Researcher: The target is a DUF2623 domain-containing protein from Burkholderia: MATKSQKPQSALDAGYEAGMQADVEPSDYDMSFFEPDYRLGFVVGHSTAESIRRASPMAAAVMAADLGPRYNVPLDVLLEQLELPDDLCGIVEEAYEPGDPDDDESEEDDLA

The starting antibody Fv, numbered sequentially along its heavy chain (HC) and its light chain (LC), is: VH: DVQLQESGPGLVKPSQSLSLTCTVTGYSITRISNWNWIRQFPGNELEWMGYINFSGSTYYNPSLKSRISITRDTSKNQFFLQLNPVTTEDTATYYCARLALVLTLFQYWGQGTLVTVSA VL: DIKMTQSPSLMSASPGEKVTMTCSASSSVQAFYWYQQKPRSSPKPWIYLASNLASGVPARFSGSGSGTSYSLTISSMEAEDAATYYCQQSSSTTPTFGAGTKLEIK

A model of the two together, with the target as the first chain:
């Protein structure tokens, strides 16, 4: 059994451990009160746990694609830390793509 | 491109300290990852020794706990192994390795360095 | 610690033969891996999370298993596949490796 040191944890380390152990993701509201490093750590840890649970790197990509935007984790930093196979990075990237605002410029005339 | 390279003395006397350096290029050791030492005995058996993570926390194989120390120097992007005291049973090829966290895979290994413990 | 037992310790195969080697764990493992090692080289990741091929690994390789019983299969042996293969587990505790299966070409 590996022996953990007794140092104070960084926010990143604490988030990672919480993400690895969580059965239920915290609400977006509750997570918003945590430091950015904690949120990054959580997403990476929870995605890691999901890859293990499902024996699947795709499962990690789907989890990160869900939580990354919801927890306001910057895409570049997240992809750097996840190190997914290249073909799975697109799943995460697509989750960060904003809807095209010009698509919402419908021809509706709602001005009275 | 991530590269790891071990360095240190190849010969150590029993009861003395074994000290090795892993130099990492292409990635910062402060990225969220685990930086490991793994050794391979002359009979080819592999043993995970421990790691230092991105924040400096350490985790050790319980069989080595009283003898092992892993530290780092983030300014040089290096991490270190110290094993004290050593016996001839510590003769092995020592690898440093980076765990890719999400895949939980020892994806990058150094070339390895043979350390012989002999009088 | 979870003990990993690989079988056989040594085997030979002719080109084109199907090869299967096994690894058993003393208790159920969380994550399971295979590494290939050739002489004077470090181990290379080969199969991760039981059944996923690492980058660059030929499609003739496959991995399977769950719980305590895992296998690596080569559908058609090639000379370059001669190597020693190690299984490895990750649990909530100490990662451990099997003693290896040495695969030789006939």
């Amino acid at each position: 059994m590996a022996t953990k040191s007794q140092k104070p944890q960084s926010a990143l380390d604490a988030g990672y451990e919480a993400g690895m152990q969580a059965d239920v993701e915290p609400s977006d509201y509750d997570m918003s009160f945590f430091e950015p490093d904690y949120r990054l750590g959580f997403v990476v840890g929870h995605s890691t746990a999901e890859s293990i649970r499902r024996a699947s790197p795709m499962a990690a990509a789907v989890m990160a694609a869900d939580l990354g935007p919801r927890y306001n984790v910057p895409l570049d930093v997240l992809l750097e830390q996840l190190e997914l196979p290249d073909d799975l990075c697109g799943i995460v990237e697509e989750a960060y793509e904003p809807g095209d605002p010009d698509d919402d410029e419908s021809e509706e005339d709602d001005l009275a | 491109d991530v590269q790891l390279q071990e360095s240190g003395p190849g010969l150590v006397k029993p009861s003395q300290s074994l000290s090795l350096t892993c130099t990492v290029t292409g990635y910062s050791i402060t990225r969220i990852s685990n930086w490991n030492w793994i050794r391979q005995f002359p009979g080819n058996e592999l043993e995970w020794m421990g790691y230092i993570n991105f924040s400096g926390s350490t985790y050790y194989n319980p069989s080595l706990k009283s003898r092992i120390s892993i530290t780092r120097d983030t300014s040089k992007n290096q991490f270190f192994l110290q094993l004290n005291p050593v016996t001839t049973e510590d003769t092995a090829t020592y690898y440093c390795a980076r765990l890719a966290l999400v895949l939980t895979l020892f994806q990058y290994w150094g070339q390895g360095t043979l350390v012989t413990v002999s009088a | 610690d979870i003990k990993m037992t690989q079988s056989p310790s040594l085997m030979s195969a002719s080109p084109g033969e199907k090869v299967t080697m096994t690894c058993s764990a003393s208790s159920s493992v969380q994550a399971f891996y295979w590494y290939q090692q050739k002489p004077r080289s470090s181990p290379k990741p080969w199969i991760y999370l039981a059944s996923n091929l690492a980058s660059g690994v030929p499609a003739r390789f496959s991995g399977s298993g769950s719980g305590t019983s895992y296998s690596l299969t080569i559908s058609s042996m090639e000379a370059e596949d001669a190597a020693t293969y190690y299984c490895q587990q990750s649990s909530s505790t100490t990662p451990t490796f099997g003693a290896g299966t040495k695969l030789e070409i006939k």

Modeller: Every structure and binding outcome here comes from computation rather than experiment.

Researcher: The first step is HC Y60R, in CDR-H2. What happens?

Modeller: Predicted affinity stays about the same, so the starting design remains the parent sequence. The tyrosine forms a backbone-to-backbone hydrogen bond with target T3, whereas arginine only grazes that residue. HC P62 also loses contact with target A2, which suggests that these contacts near the target's N-terminus count for little.

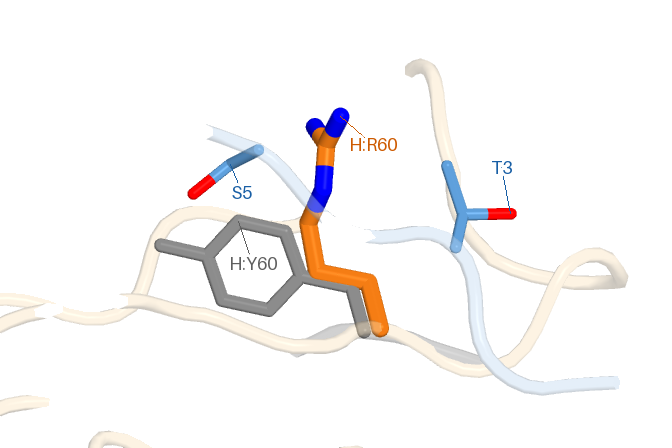
HC Y60R near target T3 and S5, with the old side chain in gray, the new one in orange and target residues in blue. These views use one predicted model apiece and draw its polar contacts as dashes; the text follows the consensus of the predictions, so the two can differ.

Researcher: What about HC A100L and T104Q in CDR-H3, together with LC Q30K and A31L in CDR-L1?

Modeller: Computed binding goes up, and this becomes the parent sequence. HC L100 rests against target E83, which alanine hardly reaches, and HC Q104 keeps the contact with target I52. LC K30 replaces a faint contact with hydrogen bonds to the backbone of target I52 and R53, and lies along R53. LC position 31 trades target I52 for A55.

Elsewhere, HC F54 gains target Y16, while HC N53 and S57 lose their hydrogen bonds to target D13. Longer side chains may bridge gaps at the interface, but no single change can take the credit.

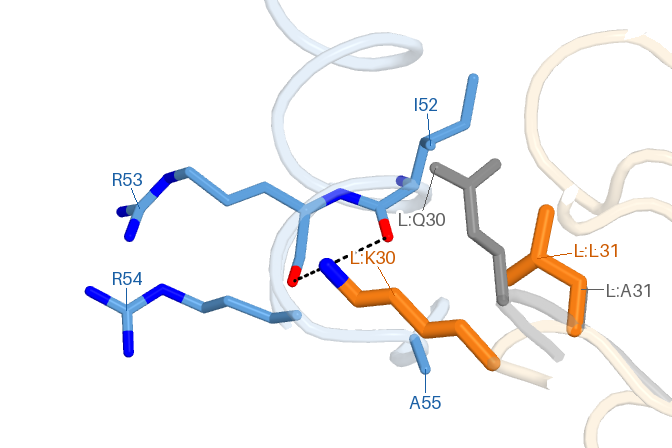
LC Q30K and A31L beside target I52, R53, R54 and A55, with the old binder laid onto the new pose.

Researcher: How does HC V102L, in CDR-H3, fare?

Modeller: It is predicted to bind about as well, and valine stays. Both residues meet target T48 and hydrogen-bond through their backbone to target S51. Leucine gives up target L82 and reaches A60 and L84, but the pose shifts and LC K30 loses its hydrogen bonds. The gains and losses may cancel.

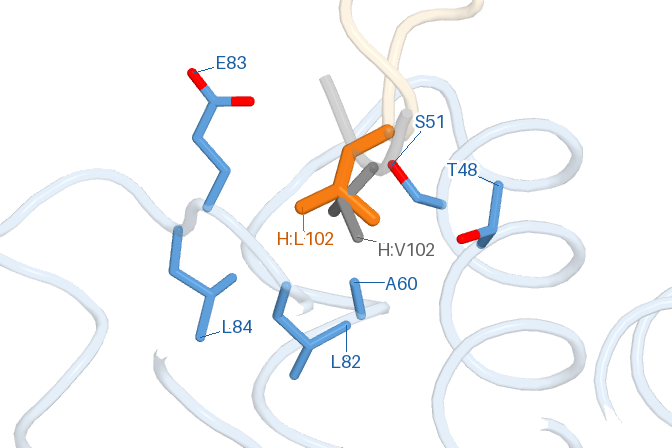
HC V102L among target T48, S51, A60, L82, E83 and L84.

Researcher: And HC R31G, in CDR-H1?

Modeller: Computed binding is essentially unchanged, so the parent sequence keeps arginine. Glycine loses the salt bridge to target E80 and only brushes Q81, while HC Y27 gains a hydrogen bond to target Q81. The salt bridge appears dispensable, or at least replaceable.

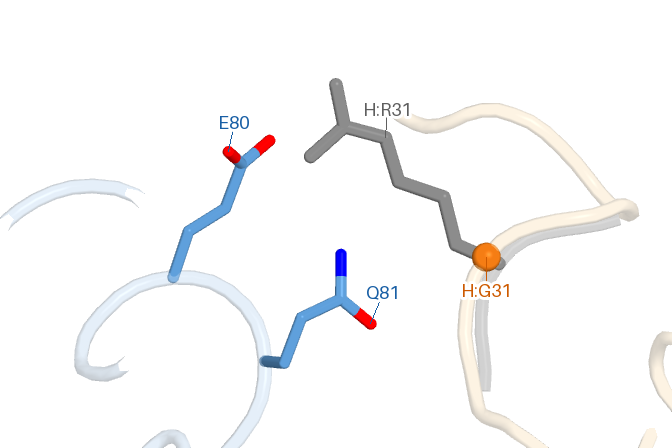
HC R31G near target E80 and Q81.

Researcher: The next step is LC L49V, in CDR-L2.

Modeller: Predicted affinity rises, and valine is carried forward. Leucine lies against target loop residues A55, S56 and P57, and valine keeps A55 and P57. HC V102 gains target L84, while LC K30 loses its hydrogen bond to target I52 and its close contact with R53. These contacts do not readily explain the improvement.

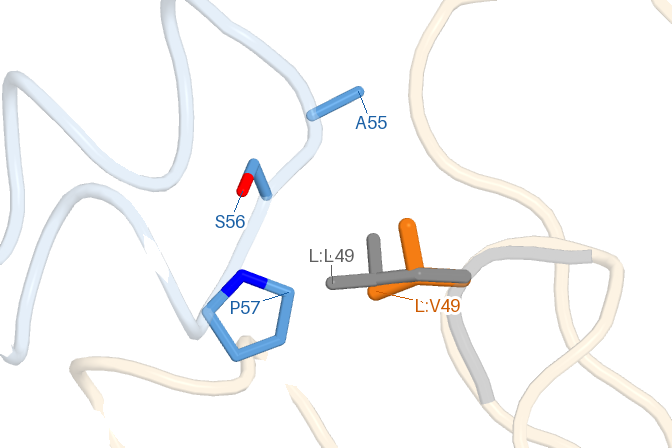
LC L49V beside target A55, S56 and P57.

Researcher: What comes of combining HC I32W in CDR-H1, G56S and T58V in CDR-H2, and L100F in CDR-H3?

Modeller: That design is expected to be a far weaker binder, and it is dropped. HC I32 nestles among target L12, Y16, V44 and Q81, with a backbone hydrogen bond to Q81. Tryptophan keeps those neighbours and adds target L40 and G41, but loses the hydrogen bond. HC position 56 still has no steady partner, HC V58 picks up target T3, and HC F100 meets target E83 as leucine does. The bulky indole may fit poorly between the target's helices, though this step does not isolate it.

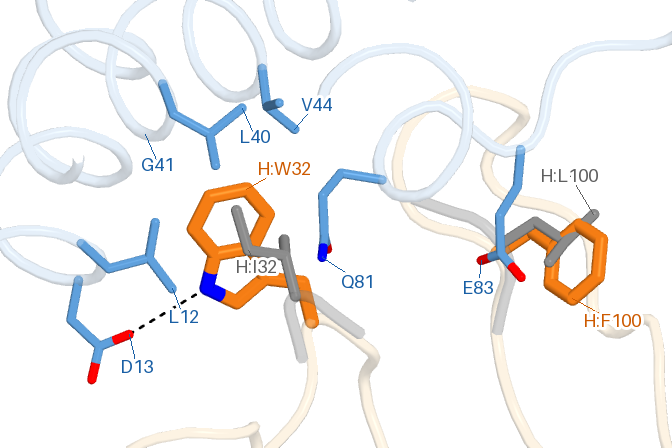
HC I32W and L100F with target L12, L40, G41, V44, Q81 and E83.

Researcher: Now take HC Q104S with LC K30Q, V49L and, in CDR-L3, T93N.

Modeller: Computed binding goes down, so the parent sequence stands. Serine at HC 104 scarcely reaches target I52, which glutamine contacts well. LC L49 meets target A55 and S56 instead of A55 and P57, and LC L31 loses target A55. LC position 30 is marginal with either residue, and LC N93 only skims target M1 and A2. Undoing the favorable LC L49V and loosening the hold on target I52 are both plausible causes.

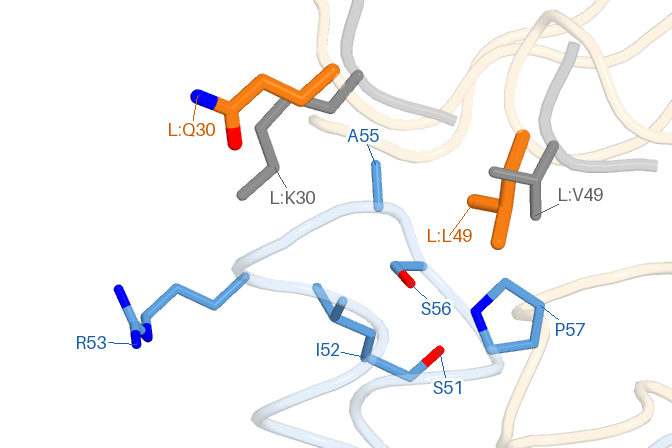
LC V49L and K30Q near target S51, I52, R53, A55, S56 and P57.

Researcher: What does LC T94V do in CDR-L3?

Modeller: Predicted affinity holds level, and the change is not kept. It replaces a hydroxyl with a methyl group, at a position where neither residue has a lasting contact with the target.

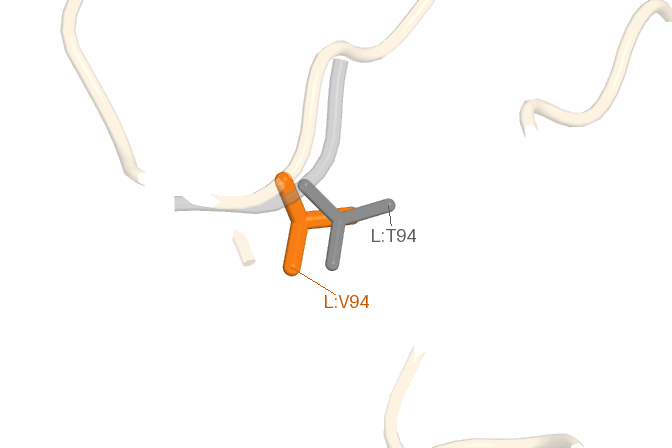
LC T94V, with no target residue close enough to be drawn.

Researcher: And next door, LC T93S?

Modeller: There is no real difference in computed binding, so threonine remains. It has no steady target partner, and the smaller serine makes only a glancing contact with target M1.

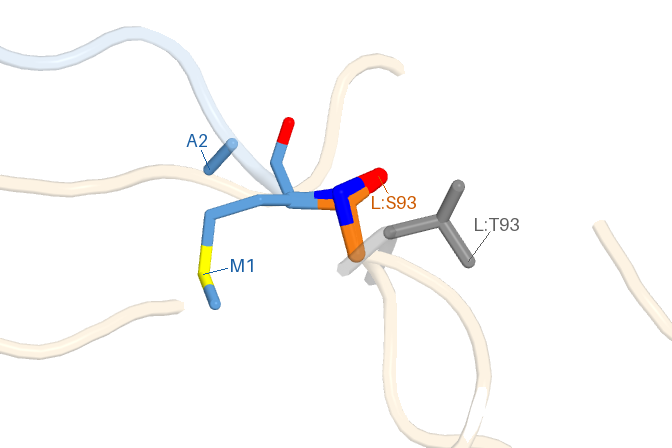
LC T93S near target M1 and A2.

Researcher: This step combines HC Y27T in CDR-H1 with HC V102Y, HC Q104M and LC K30E.

Modeller: Predicted affinity falls sharply, and none of them is kept. HC Y102 retains the backbone hydrogen bond to target S51 and the contact with L84, but leaves T48 and L82 for P57 and P85. The pose shifts, and HC L103 loses those same prolines. HC M104 touches target T48 as well as I52, while HC T27 and LC E30 lose the faint contacts of their predecessors. One reading is that the large tyrosine displaces its leucine neighbour, although the other changes may contribute.

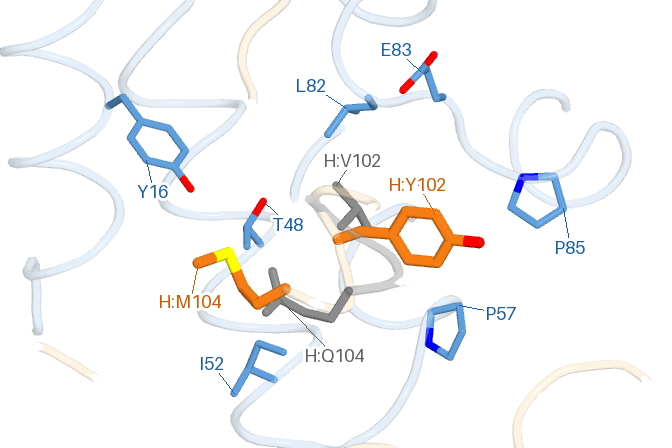
HC V102Y and Q104M with target Y16, T48, I52, P57, L82, E83 and P85.

Researcher: How about LC A54T, in CDR-L2?

Modeller: The design is expected to bind much as before, and alanine stays. Neither side chain engages the target steadily, so the added hydroxyl seems to have nothing to offer the interface.

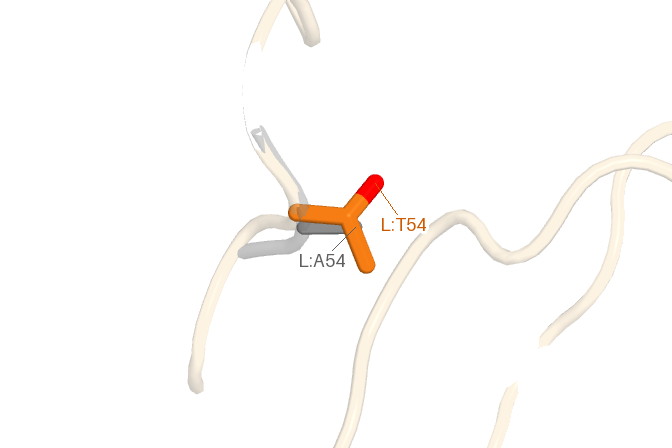
LC A54T, with no target residue near enough to show.

Researcher: What happens with HC T58I, in CDR-H2?

Modeller: Computed binding hardly moves, and the parent sequence is unchanged. Threonine has no stable target contact, while isoleucine forms a main-chain hydrogen bond with the backbone of target T3. As with HC Y60R, a bond to this end of the target seems to matter little.

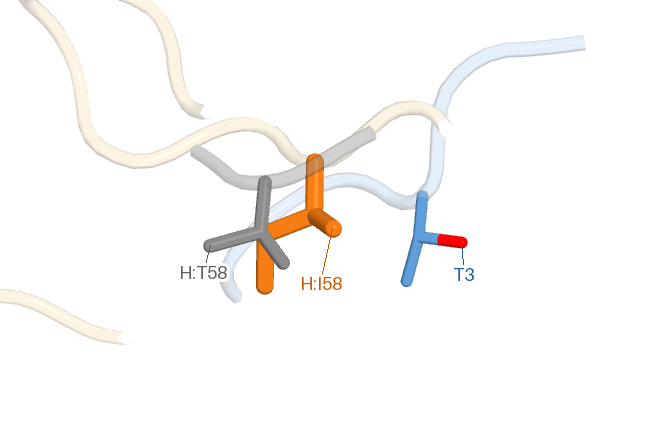
HC T58I beside target T3.

Researcher: And LC V49Y?

Modeller: It is predicted to bind about equally well, so valine is retained. Tyrosine keeps target A55 and P57, adds S56 and hydrogen-bonds to S51. There appears to be room for a ring, so small size alone cannot explain valine's advantage over leucine.

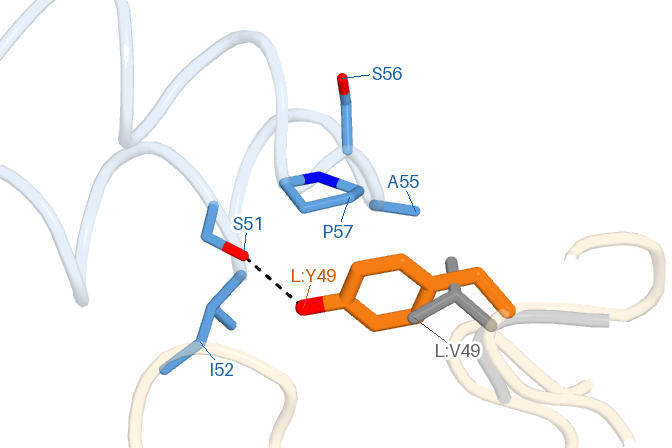
LC V49Y with target S51, I52, A55, S56 and P57.

Researcher: Next is HC R98Y, in CDR-H3.

Modeller: This change is predicted to strengthen binding, and it enters the parent sequence. Arginine forms a salt bridge with target E83, whereas tyrosine hydrogen-bonds to that glutamate and lies against it. HC Y27 now engages target E83 in the same two ways, and HC R31 gains a hydrogen bond to the backbone of target E80, though HC V102 loses target L84. Tyrosine can donate a hydrogen bond to a carboxylate while covering the side chain's carbons, which may suit this spot better than a charge pair.

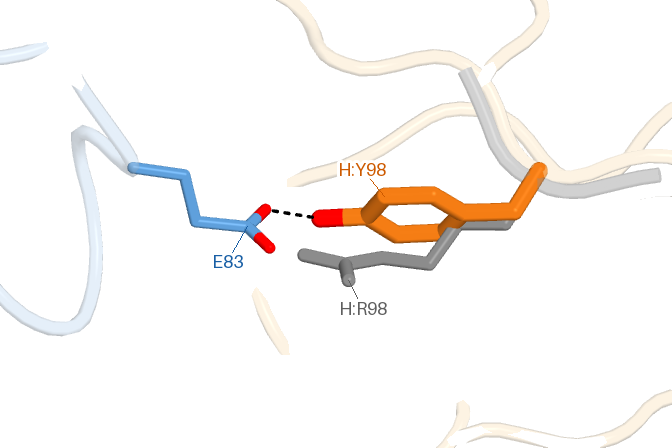
HC R98Y beside target E83.

Researcher: What of HC L101M and L103N in CDR-H3, with LC L31E and V49L?

Modeller: The design is predicted to bind far worse and is set aside. HC L103 sits against target P57 and P85, but asparagine leaves both and only grazes S51. HC M101 keeps target Y16 and adds a backbone hydrogen bond to T48. LC E31 holds target I52 but loses A55, and LC L49 exchanges target P57 for I52. The pose also shifts. Putting polar groups where leucines cover nonpolar surface is a likely cost, though it cannot be separated from the other changes.

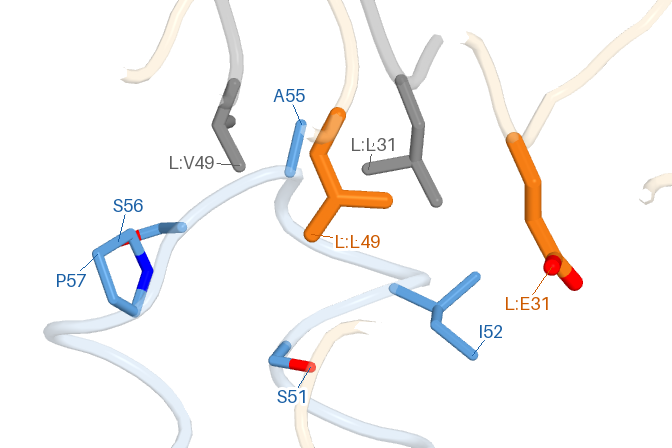
LC V49L and L31E near target S51, I52, A55, S56 and P57.

Researcher: Another step brings HC Y27F, HC S55H in CDR-H2, HC L103V and LC L31I.

Modeller: Together they are predicted to weaken binding greatly, so the parent sequence stays. The complex cannot be modelled reliably, which leaves the new contacts unknown. In the parent sequence, HC Y27 hydrogen-bonds to target E83 and HC S55 to target D13. HC L103 covers target P57 and P85, and LC L31 covers target I52 and A55. Phenylalanine lacks the hydroxyl, histidine is much bulkier than serine, valine is shorter than leucine and isoleucine branches differently. Any of these could matter.

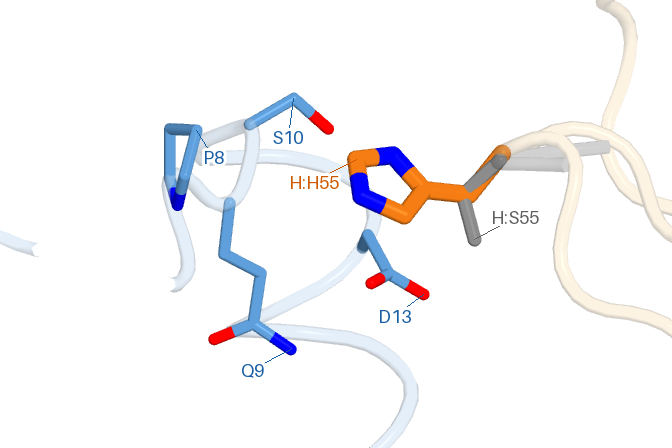
HC S55H with target P8, Q9, S10 and D13.

Researcher: What does LC V49I give?

Modeller: Predicted affinity is about the same, and valine stays. Isoleucine keeps target A55 but loses P57, so that proline contact does not seem essential from this position.

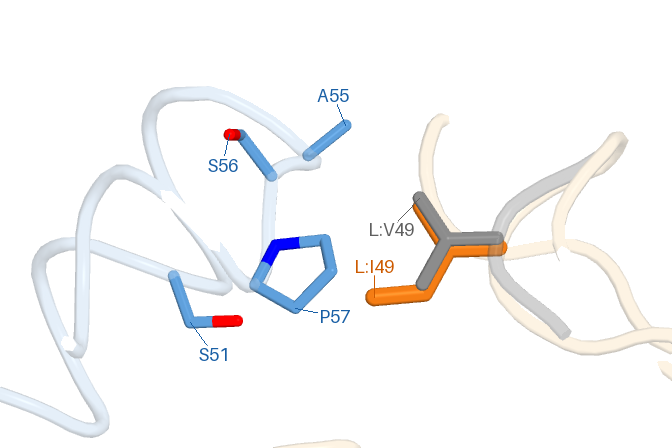
LC V49I near target S51, A55, S56 and P57.

Researcher: Which design comes out best overall?

Modeller: The one carrying HC R98Y, A100L and T104Q with LC Q30K, A31L and L49V. It is expected to be a far stronger binder than the starting design, and its interface is modelled with confidence.

Its sequence is: VH: DVQLQESGPGLVKPSQSLSLTCTVTGYSITRISNWNWIRQFPGNELEWMGYINFSGSTYYNPSLKSRISITRDTSKNQFFLQLNPVTTEDTATYYCAYLLLVLQLFQYWGQGTLVTVSA VL: DIKMTQSPSLMSASPGEKVTMTCSASSSVKLFYWYQQKPRSSPKPWIYVASNLASGVPARFSGSGSGTSYSLTISSMEAEDAATYYCQQSSSTTPTFGAGTKLEIK

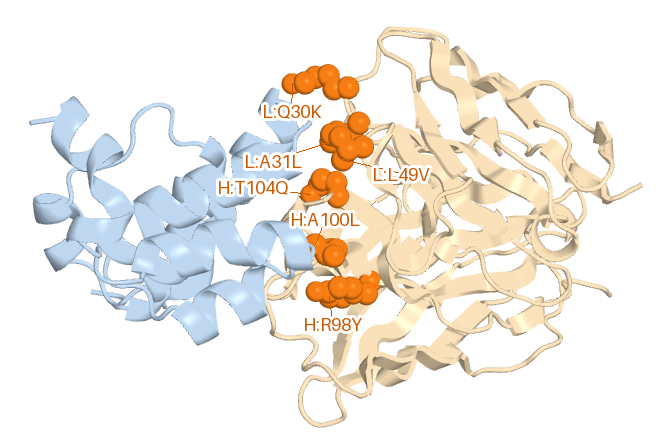
The whole final complex, with the target in pale blue, the binder in pale orange and side chains that differ from the start as orange spheres.

Researcher: So what does this target want from a binder?

Modeller: The predictions favor mostly medium-sized hydrophobic side chains over its nonpolar surface. HC I32, F54 and L101 cover the helical patch around target L12, Y16 and V44. HC V102 meets target L82 and bonds through its backbone to S51, while HC L103 spans target P57 and P85. HC Q104 and LC L31 have the reach for target I52, and LC K30 bonds to the backbone of target R53. At LC 49, beside target A55, valine is favored over leucine, with isoleucine and tyrosine about as good as valine.

For the acidic residues, the predictions favor hydroxyl donors: HC Y27 and Y98 at target E83, with HC L100 alongside, and HC S55 at target D13. The salt bridges from HC 31 and 98 appear unnecessary, and contacts with the target's N-terminus bring little predicted benefit.

The predictions argue against large aromatics at HC 32 and 102, a polar or shorter residue at HC 103, serine at HC 104, histidine at HC 55 and glutamate at LC 30 or 31. Each of those appears only alongside other changes, so these cautions are less certain than the single-change lessons at HC 98 and LC 49.